Researcher: The target is a bacterial carboxypeptidase regulatory-like domain-containing protein: MLPAHATSGIDGEVILRPVSPVEWPGMVNQRPYQALIGVADGAGRHVAEVRSDPGGRFRIILEPGTYVLQPESEAIYPQAPAQTVTVEKDQFTPVRIIYDSGIR

The starting binder is this nanobody: QVQLQESGGGLVQPGGSLRLSCAASGFTFSDNLMYWVRQAPEKGLEWVSVILPSGDRTYYADSVKGRFTVSRDNAKNTLYLQMNSLKPEDAAQYYCAKPDEDPRYPDPIVRGQGTQVTVSS

In silico complex, binder last:
Amino acid sequence: MLPAHATSGIDGEVILRPVSPVEWPGMVNQRPYQALIGVADGAGRHVAEVRSDPGGRFRIILEPGTYVLQPESEAIYPQAPAQTVTVEKDQFTPVRIIYDSGIR
Amino acid sequence: QVQLQESGGGLVQPGGSLRLSCAASGFTFSDNLMYWVRQAPEKGLEWVSVILPSGDRTYYADSVKGRFTVSRDNAKNTLYLQMNSLKPEDAAQYYCAKPDEDPRYPDPIVRGQGTQVTVSS
């Protein structure tokens, strides 16, 4: 059980990119994505999960330590790589999770 | 609800022409960029053309450049694809599509049911 008043963790943003095979000036070739993000500790145990909100944002309260973010994918695309995040005492570590839409 | 209905496909000889149409409803057509995409058997989805909301800028895949022309009529909520000098490799199911802005869905586009283009000698 996490402490009720913990002030450490991860602030995340989940993005689906690209959304078009062509780019032009002024275009925003990405959008927010609501994805399920798993969290594993240094021993590889699943210790948390969170779904990003409609703006693609999430926050996870975690004790200081090293974690692996594991974006879930139901198909080959969209997909995002796992990444390692170090959580420091008394702060939220910002991360971006970029799902590859598979558009080429 | 977004609805896209393609029409105008058919059987044509190499070097022939077809004009595809797409009737759009359920969204503000004039605010959206639009795509033509195609899918041949044993192949993935290929972007054929993109047109900006006003119709003032257009983009084409290299494989169709100079042969295909995308256009739109925002008053009629209709997207068009004029296909000239058709080749056997252009044979595919052609889809009218737009970006899917709903963050819940993994698919970056919304498309219709498609219309079949067949090119035979």

Modeller: Every structure and binding outcome here is computed rather than measured.

Researcher: What does Y105→S in the binder's CDR3 do?

Modeller: It is predicted to improve binding, and this mutant becomes the running best. Tyrosine and serine both hydrogen-bond to target R31 through their backbone, so the bond does not need the ring. A small polar side chain may simply suit this stretch of loop better.

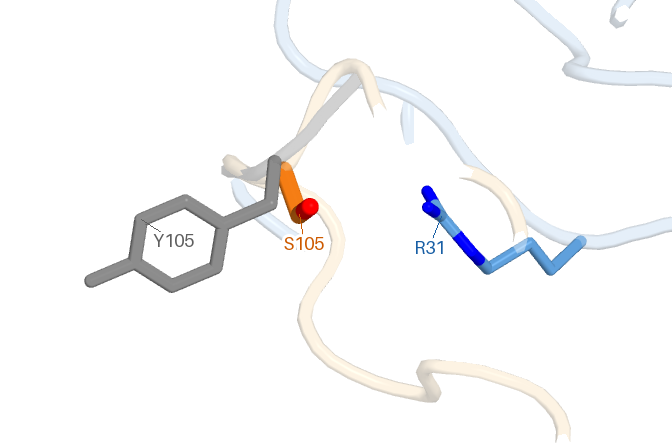
Binder edit Y105→S beside target R31, with the old side chain in gray, the new one in orange and the target residue in blue. Dashes in these pictures mark polar contacts in a single prediction; the discussion ignores those that don't recur across predictions.

Researcher: With S105 in place, what about P108→I, also in CDR3?

Modeller: That is computed to be strongly unfavorable. The proline rests against target S101 and I103, whereas the isoleucine mutant cannot be placed reliably on the target. Isoleucine is also nonpolar, so hydrophobicity alone seems insufficient.

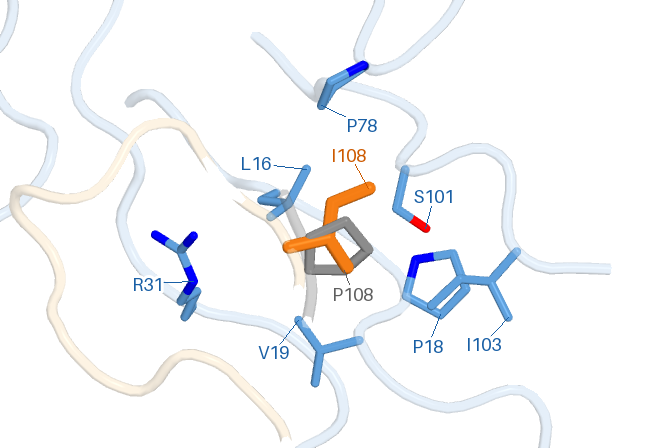
P108→I, with target residues including V19, S101 and I103.

Researcher: And another CDR3 proline, with P103→V?

Modeller: It is predicted to impair binding severely. Binder P103 lies against target Q34 and P54 and shares a backbone-to-backbone hydrogen bond with Q34. With valine, no dependable complex emerges. The proline ring restricts its own backbone, which may hold it ready for that bond.

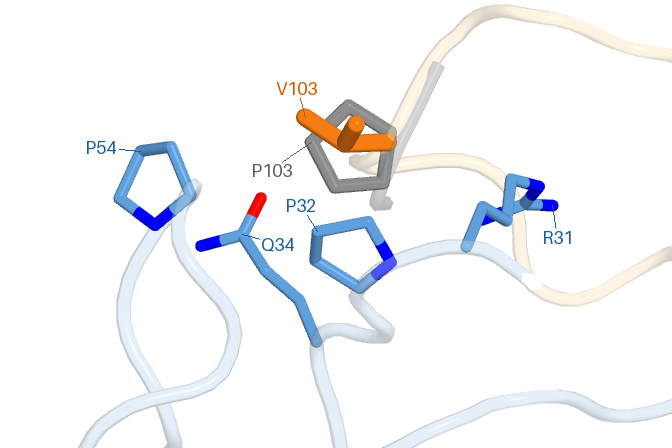
P103→V, with target R31, P32, Q34 and P54.

Researcher: How does S105→F fare?

Modeller: The edit is computed to be unfavorable, so serine stays. The backbone bond to target R31 survives and does not explain the difference. Both phenylalanine and tyrosine trail serine, which suggests that an aromatic ring is a burden here.

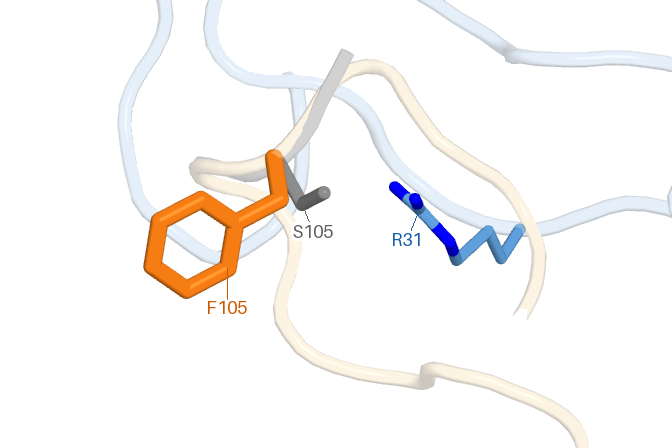
S105→F beside target R31.

Researcher: What happens with P108→A?

Modeller: Alanine is predicted to impair binding greatly. Where proline met target S101 and I103, there is now no trustworthy arrangement to inspect. Alanine offers less surface and a freer backbone, and either could matter.

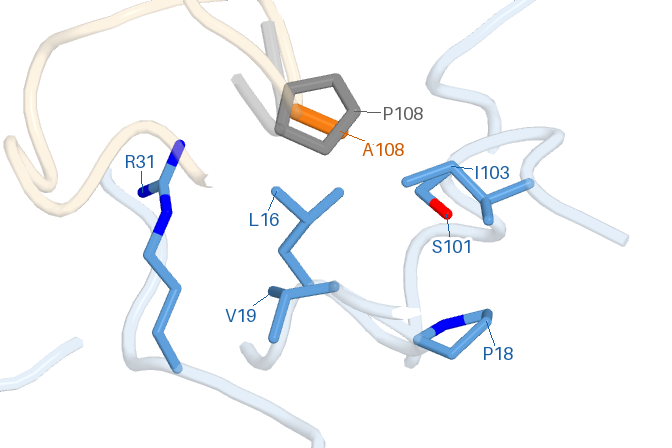
P108→A, with target residues including V19, S101 and I103.

Researcher: What about R57→F in CDR2?

Modeller: It is computed to be unfavorable. The arginine leans on target W24, while phenylalanine finds no lasting contact. Arginine's flat, positively charged tip can associate with a tryptophan ring, and that may be what is lost.

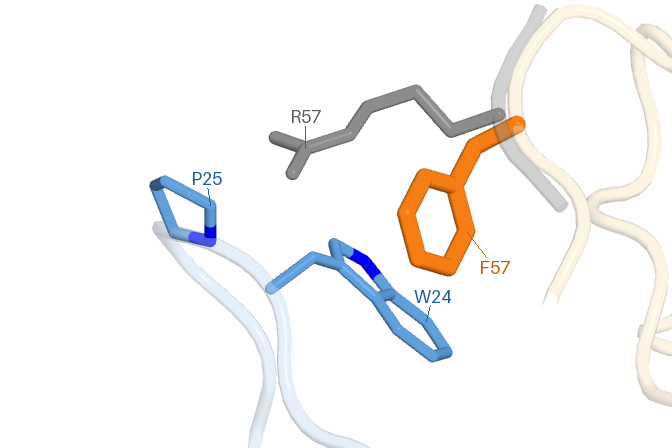
R57→F, with target W24 and P25.

Researcher: And L33→R in CDR1?

Modeller: This edit is predicted to impair binding sharply. Leucine sits against target W24. Arginine instead hydrogen-bonds to the backbone of target R104, and the nanobody docks differently. A long, charged side chain probably fits poorly into the original nonpolar contact.

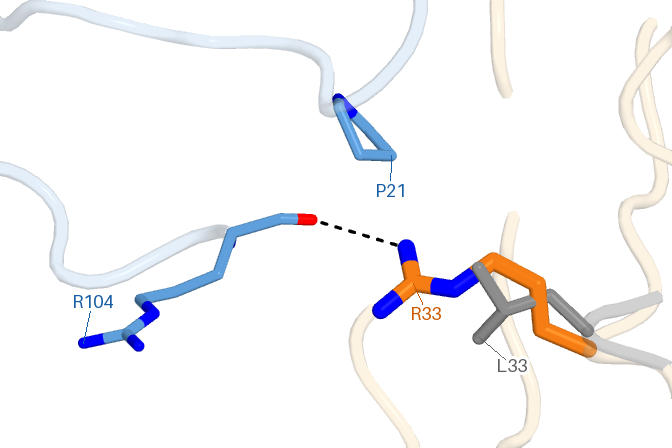
L33→R, with the earlier binder superimposed on the mutant's pose and target P21 and R104 drawn.

Researcher: What does R57→I do?

Modeller: Isoleucine is predicted to impair binding, and arginine is kept. Like phenylalanine, it gives up the contact with target W24. Elsewhere, binder Y35 gains a contact with target P21 while binder W47 loses one with target I103. Neither hydrophobic replacement appears able to stand in for arginine in this design.

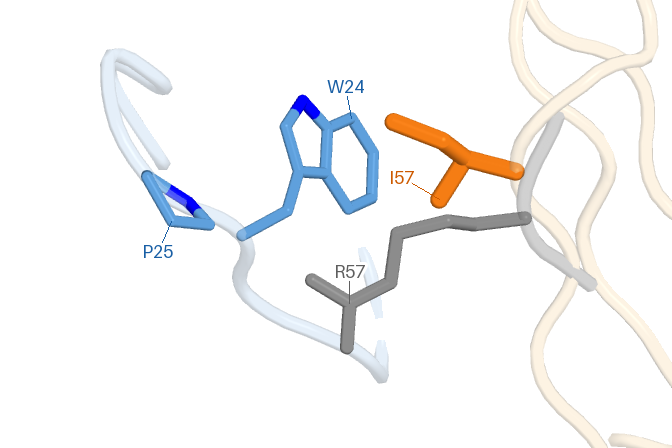
R57→I, with target W24 and P25.

Researcher: How about S105→G?

Modeller: Glycine is computed to be highly unfavorable. The backbone bond to target R31 persists, but the neighboring binder P106 comes away from target Y33 and P78. Glycine's flexibility may let the loop slip, so smallness alone is unlikely to explain serine's advantage.

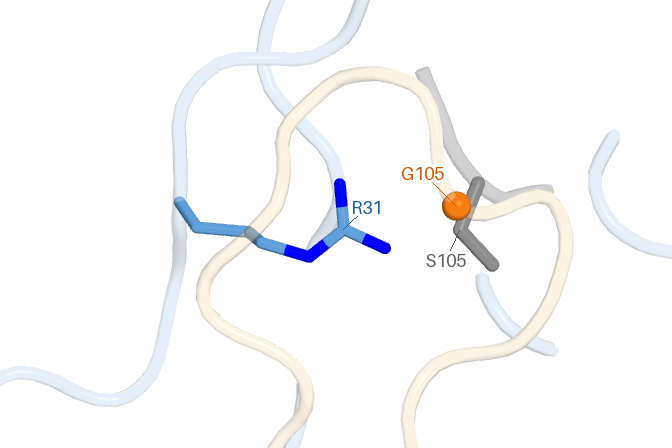
S105→G beside target R31.

Researcher: What comes of L33→P?

Modeller: Proline is predicted to improve binding, and it joins S105 in the running best. It touches target W24 as leucine did, while binder Y35 loses a hydrogen bond to the backbone of target V19. Those contacts do not account for the gain. Proline may steady CDR1 while keeping the nonpolar contact that arginine gave up.

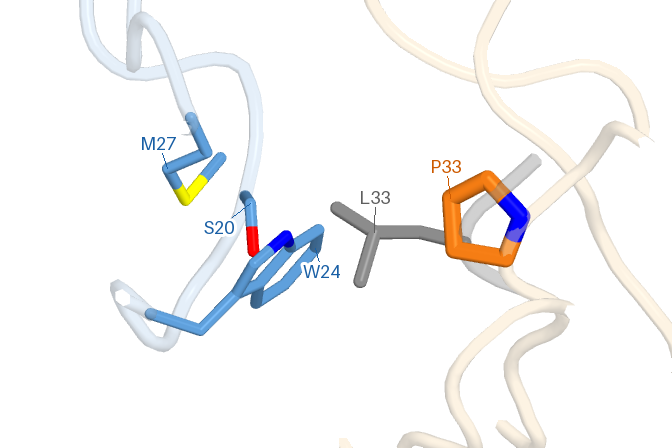
L33→P, with target S20, W24 and M27.

Researcher: On that design, what does S105→P do?

Modeller: It is computed to be very unfavorable. Serine's backbone bonds to target R31, but the proline mutant has no convincing placement. Proline removes the backbone NH and narrows the available angles, so it may prevent the shape this loop needs.

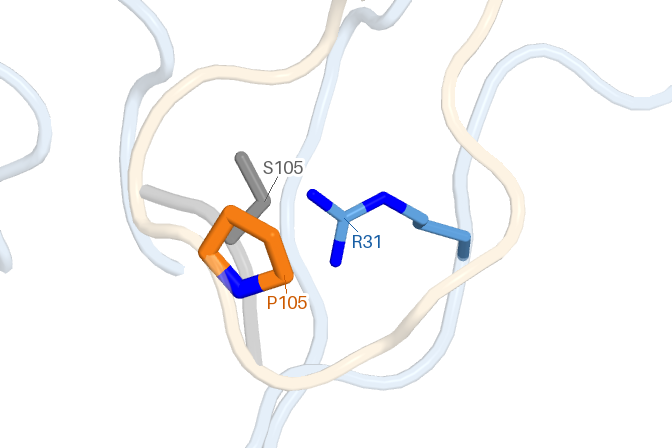
S105→P beside target R31.

Researcher: And L52→W in CDR2?

Modeller: Tryptophan is predicted to impair binding. Leucine contacts target W24, and tryptophan reaches both W24 and P25. The wider contact does not explain the decline, though the large ring may fit awkwardly among the other binder residues around target W24.

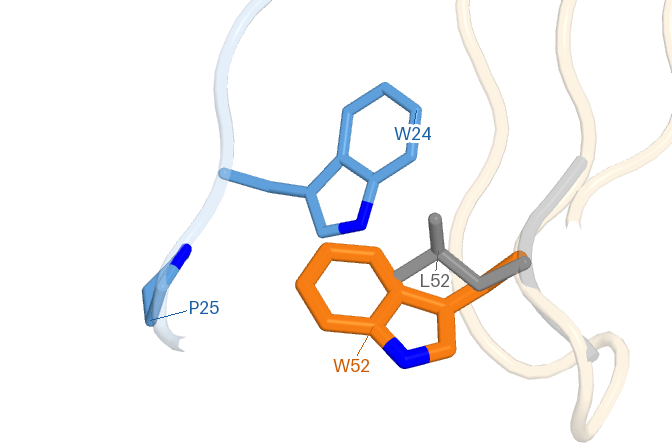
L52→W, with target W24 and P25.

Researcher: What about R57→H?

Modeller: That is computed to be about neutral, so the running best stands. In this design, which carries P33, arginine has no persistent contact with the target, and neither does histidine. There seems to be little left at this position to lose.

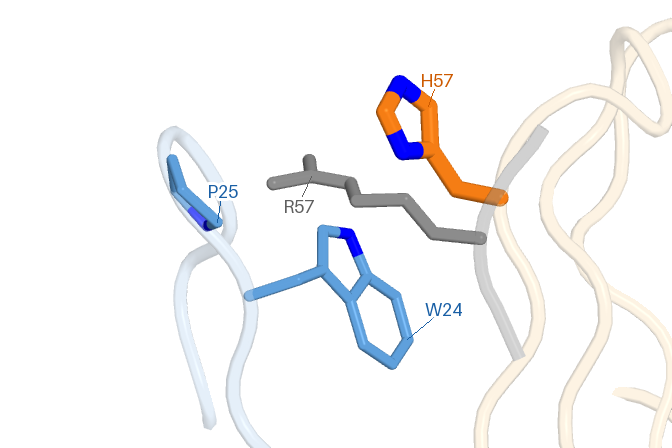
R57→H, with target W24 and P25.

Researcher: How does I109→W in CDR3 turn out?

Modeller: It is computed to be favorable, and the running best now carries P33, S105 and W109. Isoleucine had no stable hold on the target, whereas tryptophan lies against target P21 and I103. Its broad ring plausibly covers nonpolar surface that isoleucine could not reach. Binder Y35 also gains a hydrogen bond to target S20, and binder R104 a contact with target Q34, so part of the benefit may be indirect.

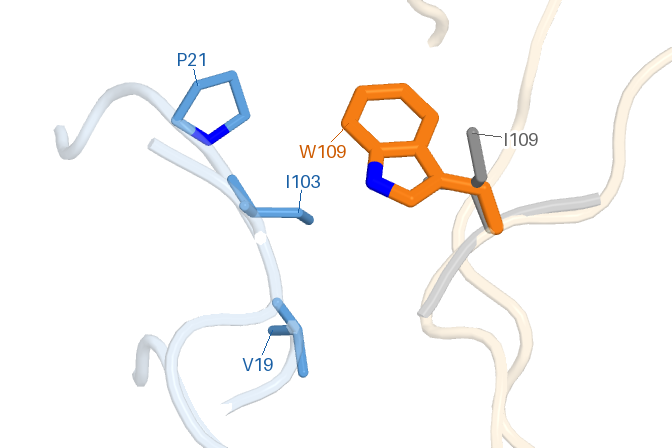
I109→W, with target V19, P21 and I103.

Researcher: What does R57→I do in this background?

Modeller: Here it is predicted to leave binding essentially unchanged, and it is not carried forward. Arginine only grazes target P25, and isoleucine makes no consistent contact. The same edit was costly when arginine lay against target W24, which suggests that its price depends on that contact.

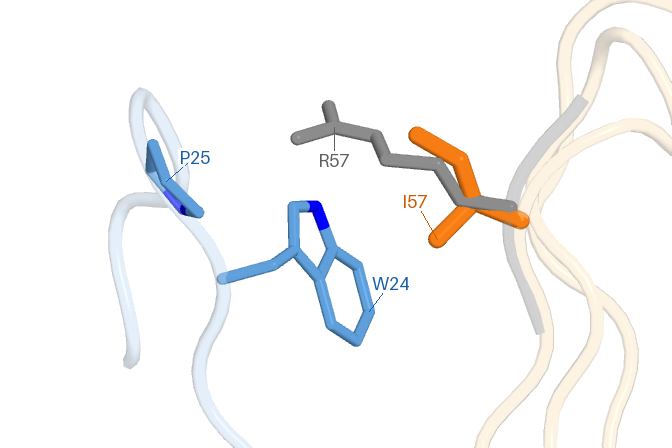
R57→I, with target W24 and P25.

Researcher: And P108→L?

Modeller: Leucine is computed to be roughly neutral, and proline stays. Proline now contacts target V19 and I103, and leucine keeps both and adds S101. In exchange, binder P106 loses target Y33 and binder W109 loses target I103, so the changes may cancel. The isoleucine and alanine mutants at 108 lacked P33 and W109, so this tolerance could reflect either leucine's shape or the different background.

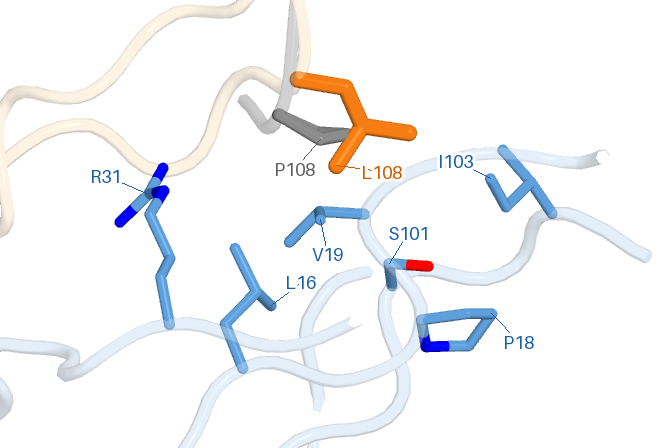
P108→L, with target residues including V19, S101 and I103.

Researcher: What about R104→N in the binder's CDR3?

Modeller: Predicted binding is about the same, so arginine remains. It rests on target Q34, while asparagine only brushes target Y33, Q34 and R51. The closer contact apparently contributes little.

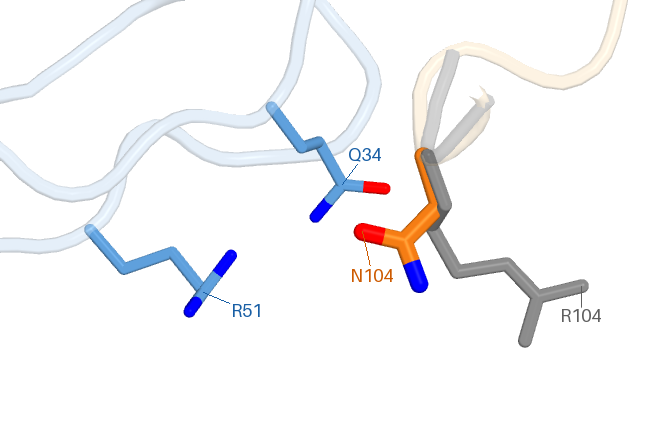
Binder edit R104→N, with target Q34 and R51.

Researcher: How does L52→Y fare?

Modeller: Tyrosine is predicted to impair binding substantially. Both residues touch target W24, so the contacts leave the drop unexplained. Taken with the tryptophan mutant, it suggests that aromatic rings suit this spot less well than leucine.

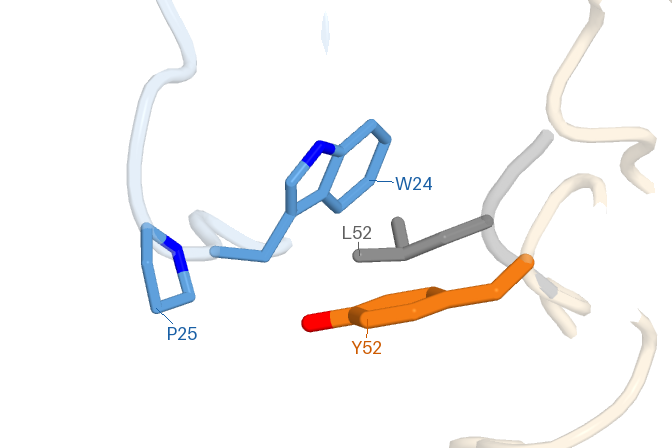
L52→Y, with target W24 and P25.

Researcher: And L52→G?

Modeller: That is computed to be strongly unfavorable. Without a side chain, the position loses target W24, and binder W109 also parts from target P21. Binder Y35 picks up target P21 and binder P103 picks up target P32, but these evidently do not compensate. Leucine probably fills a space that helps seat the wider interface.

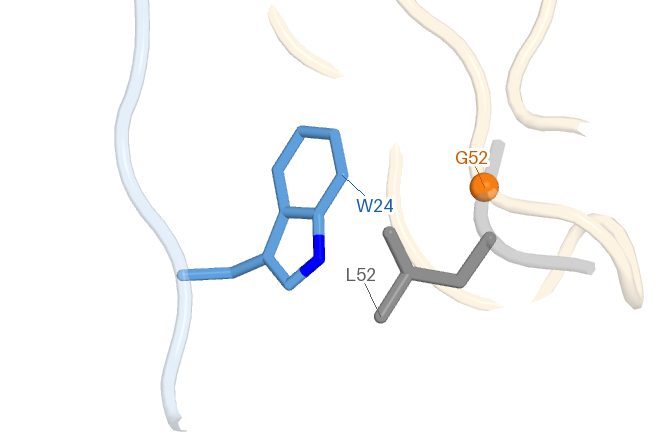
L52→G beside target W24.

Researcher: Which design is best overall?

Modeller: The one combining L33→P, Y105→S and I109→W. Together these edits are predicted to improve binding greatly over the start, and the interface is modelled with confidence. Its sequence is: QVQLQESGGGLVQPGGSLRLSCAASGFTFSDNPMYWVRQAPEKGLEWVSVILPSGDRTYYADSVKGRFTVSRDNAKNTLYLQMNSLKPEDAAQYYCAKPDEDPRSPDPWVRGQGTQVTVSS

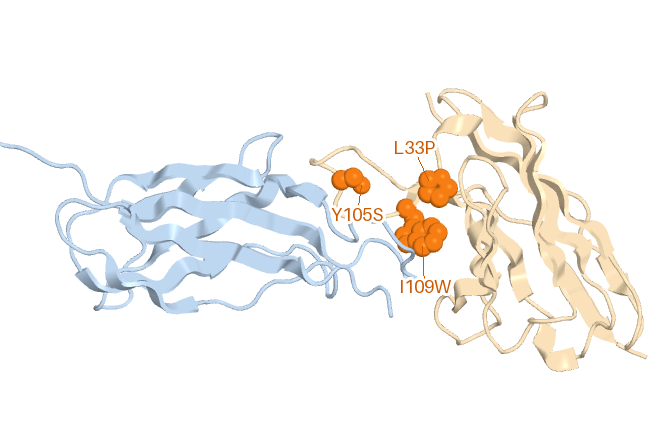
The whole final complex, with the target in pale blue, the binder in pale orange and the side chains that differ from the start as orange spheres.

Researcher: What does this target want from a binder?

Modeller: The predictions favor a close, largely nonpolar fit around the target loop from V19 to W24. Binder P33, V50, L52 and Y59 surround target W24, while framework W47 meets target P21 and V22, and Y35 hydrogen-bonds to target S20. Proline is preferred at binder position 33 and leucine at 52. At 109 they favor a large ring, with tryptophan reaching target P21 and I103.

They also favor a CDR3 shaped to present its backbone. Binder D100, D102, S105 and D107 all bond to target R31 through backbone atoms, and serine is the best of the residues compared at 105. Binder P103 holds target Q34 and P54, P106 covers target Y33 and P78, and P108 meets target V19 and I103, where leucine is also tolerated in the best design.

The predictions argue against arginine at binder position 33, aromatics or glycine at 52, valine at 103, and aromatics, glycine or proline at 105. Isoleucine and alanine at 108 are disfavored, at least without P33 and W109. Position 104 accepts asparagine, and 57 appears to matter only when its arginine lies against target W24.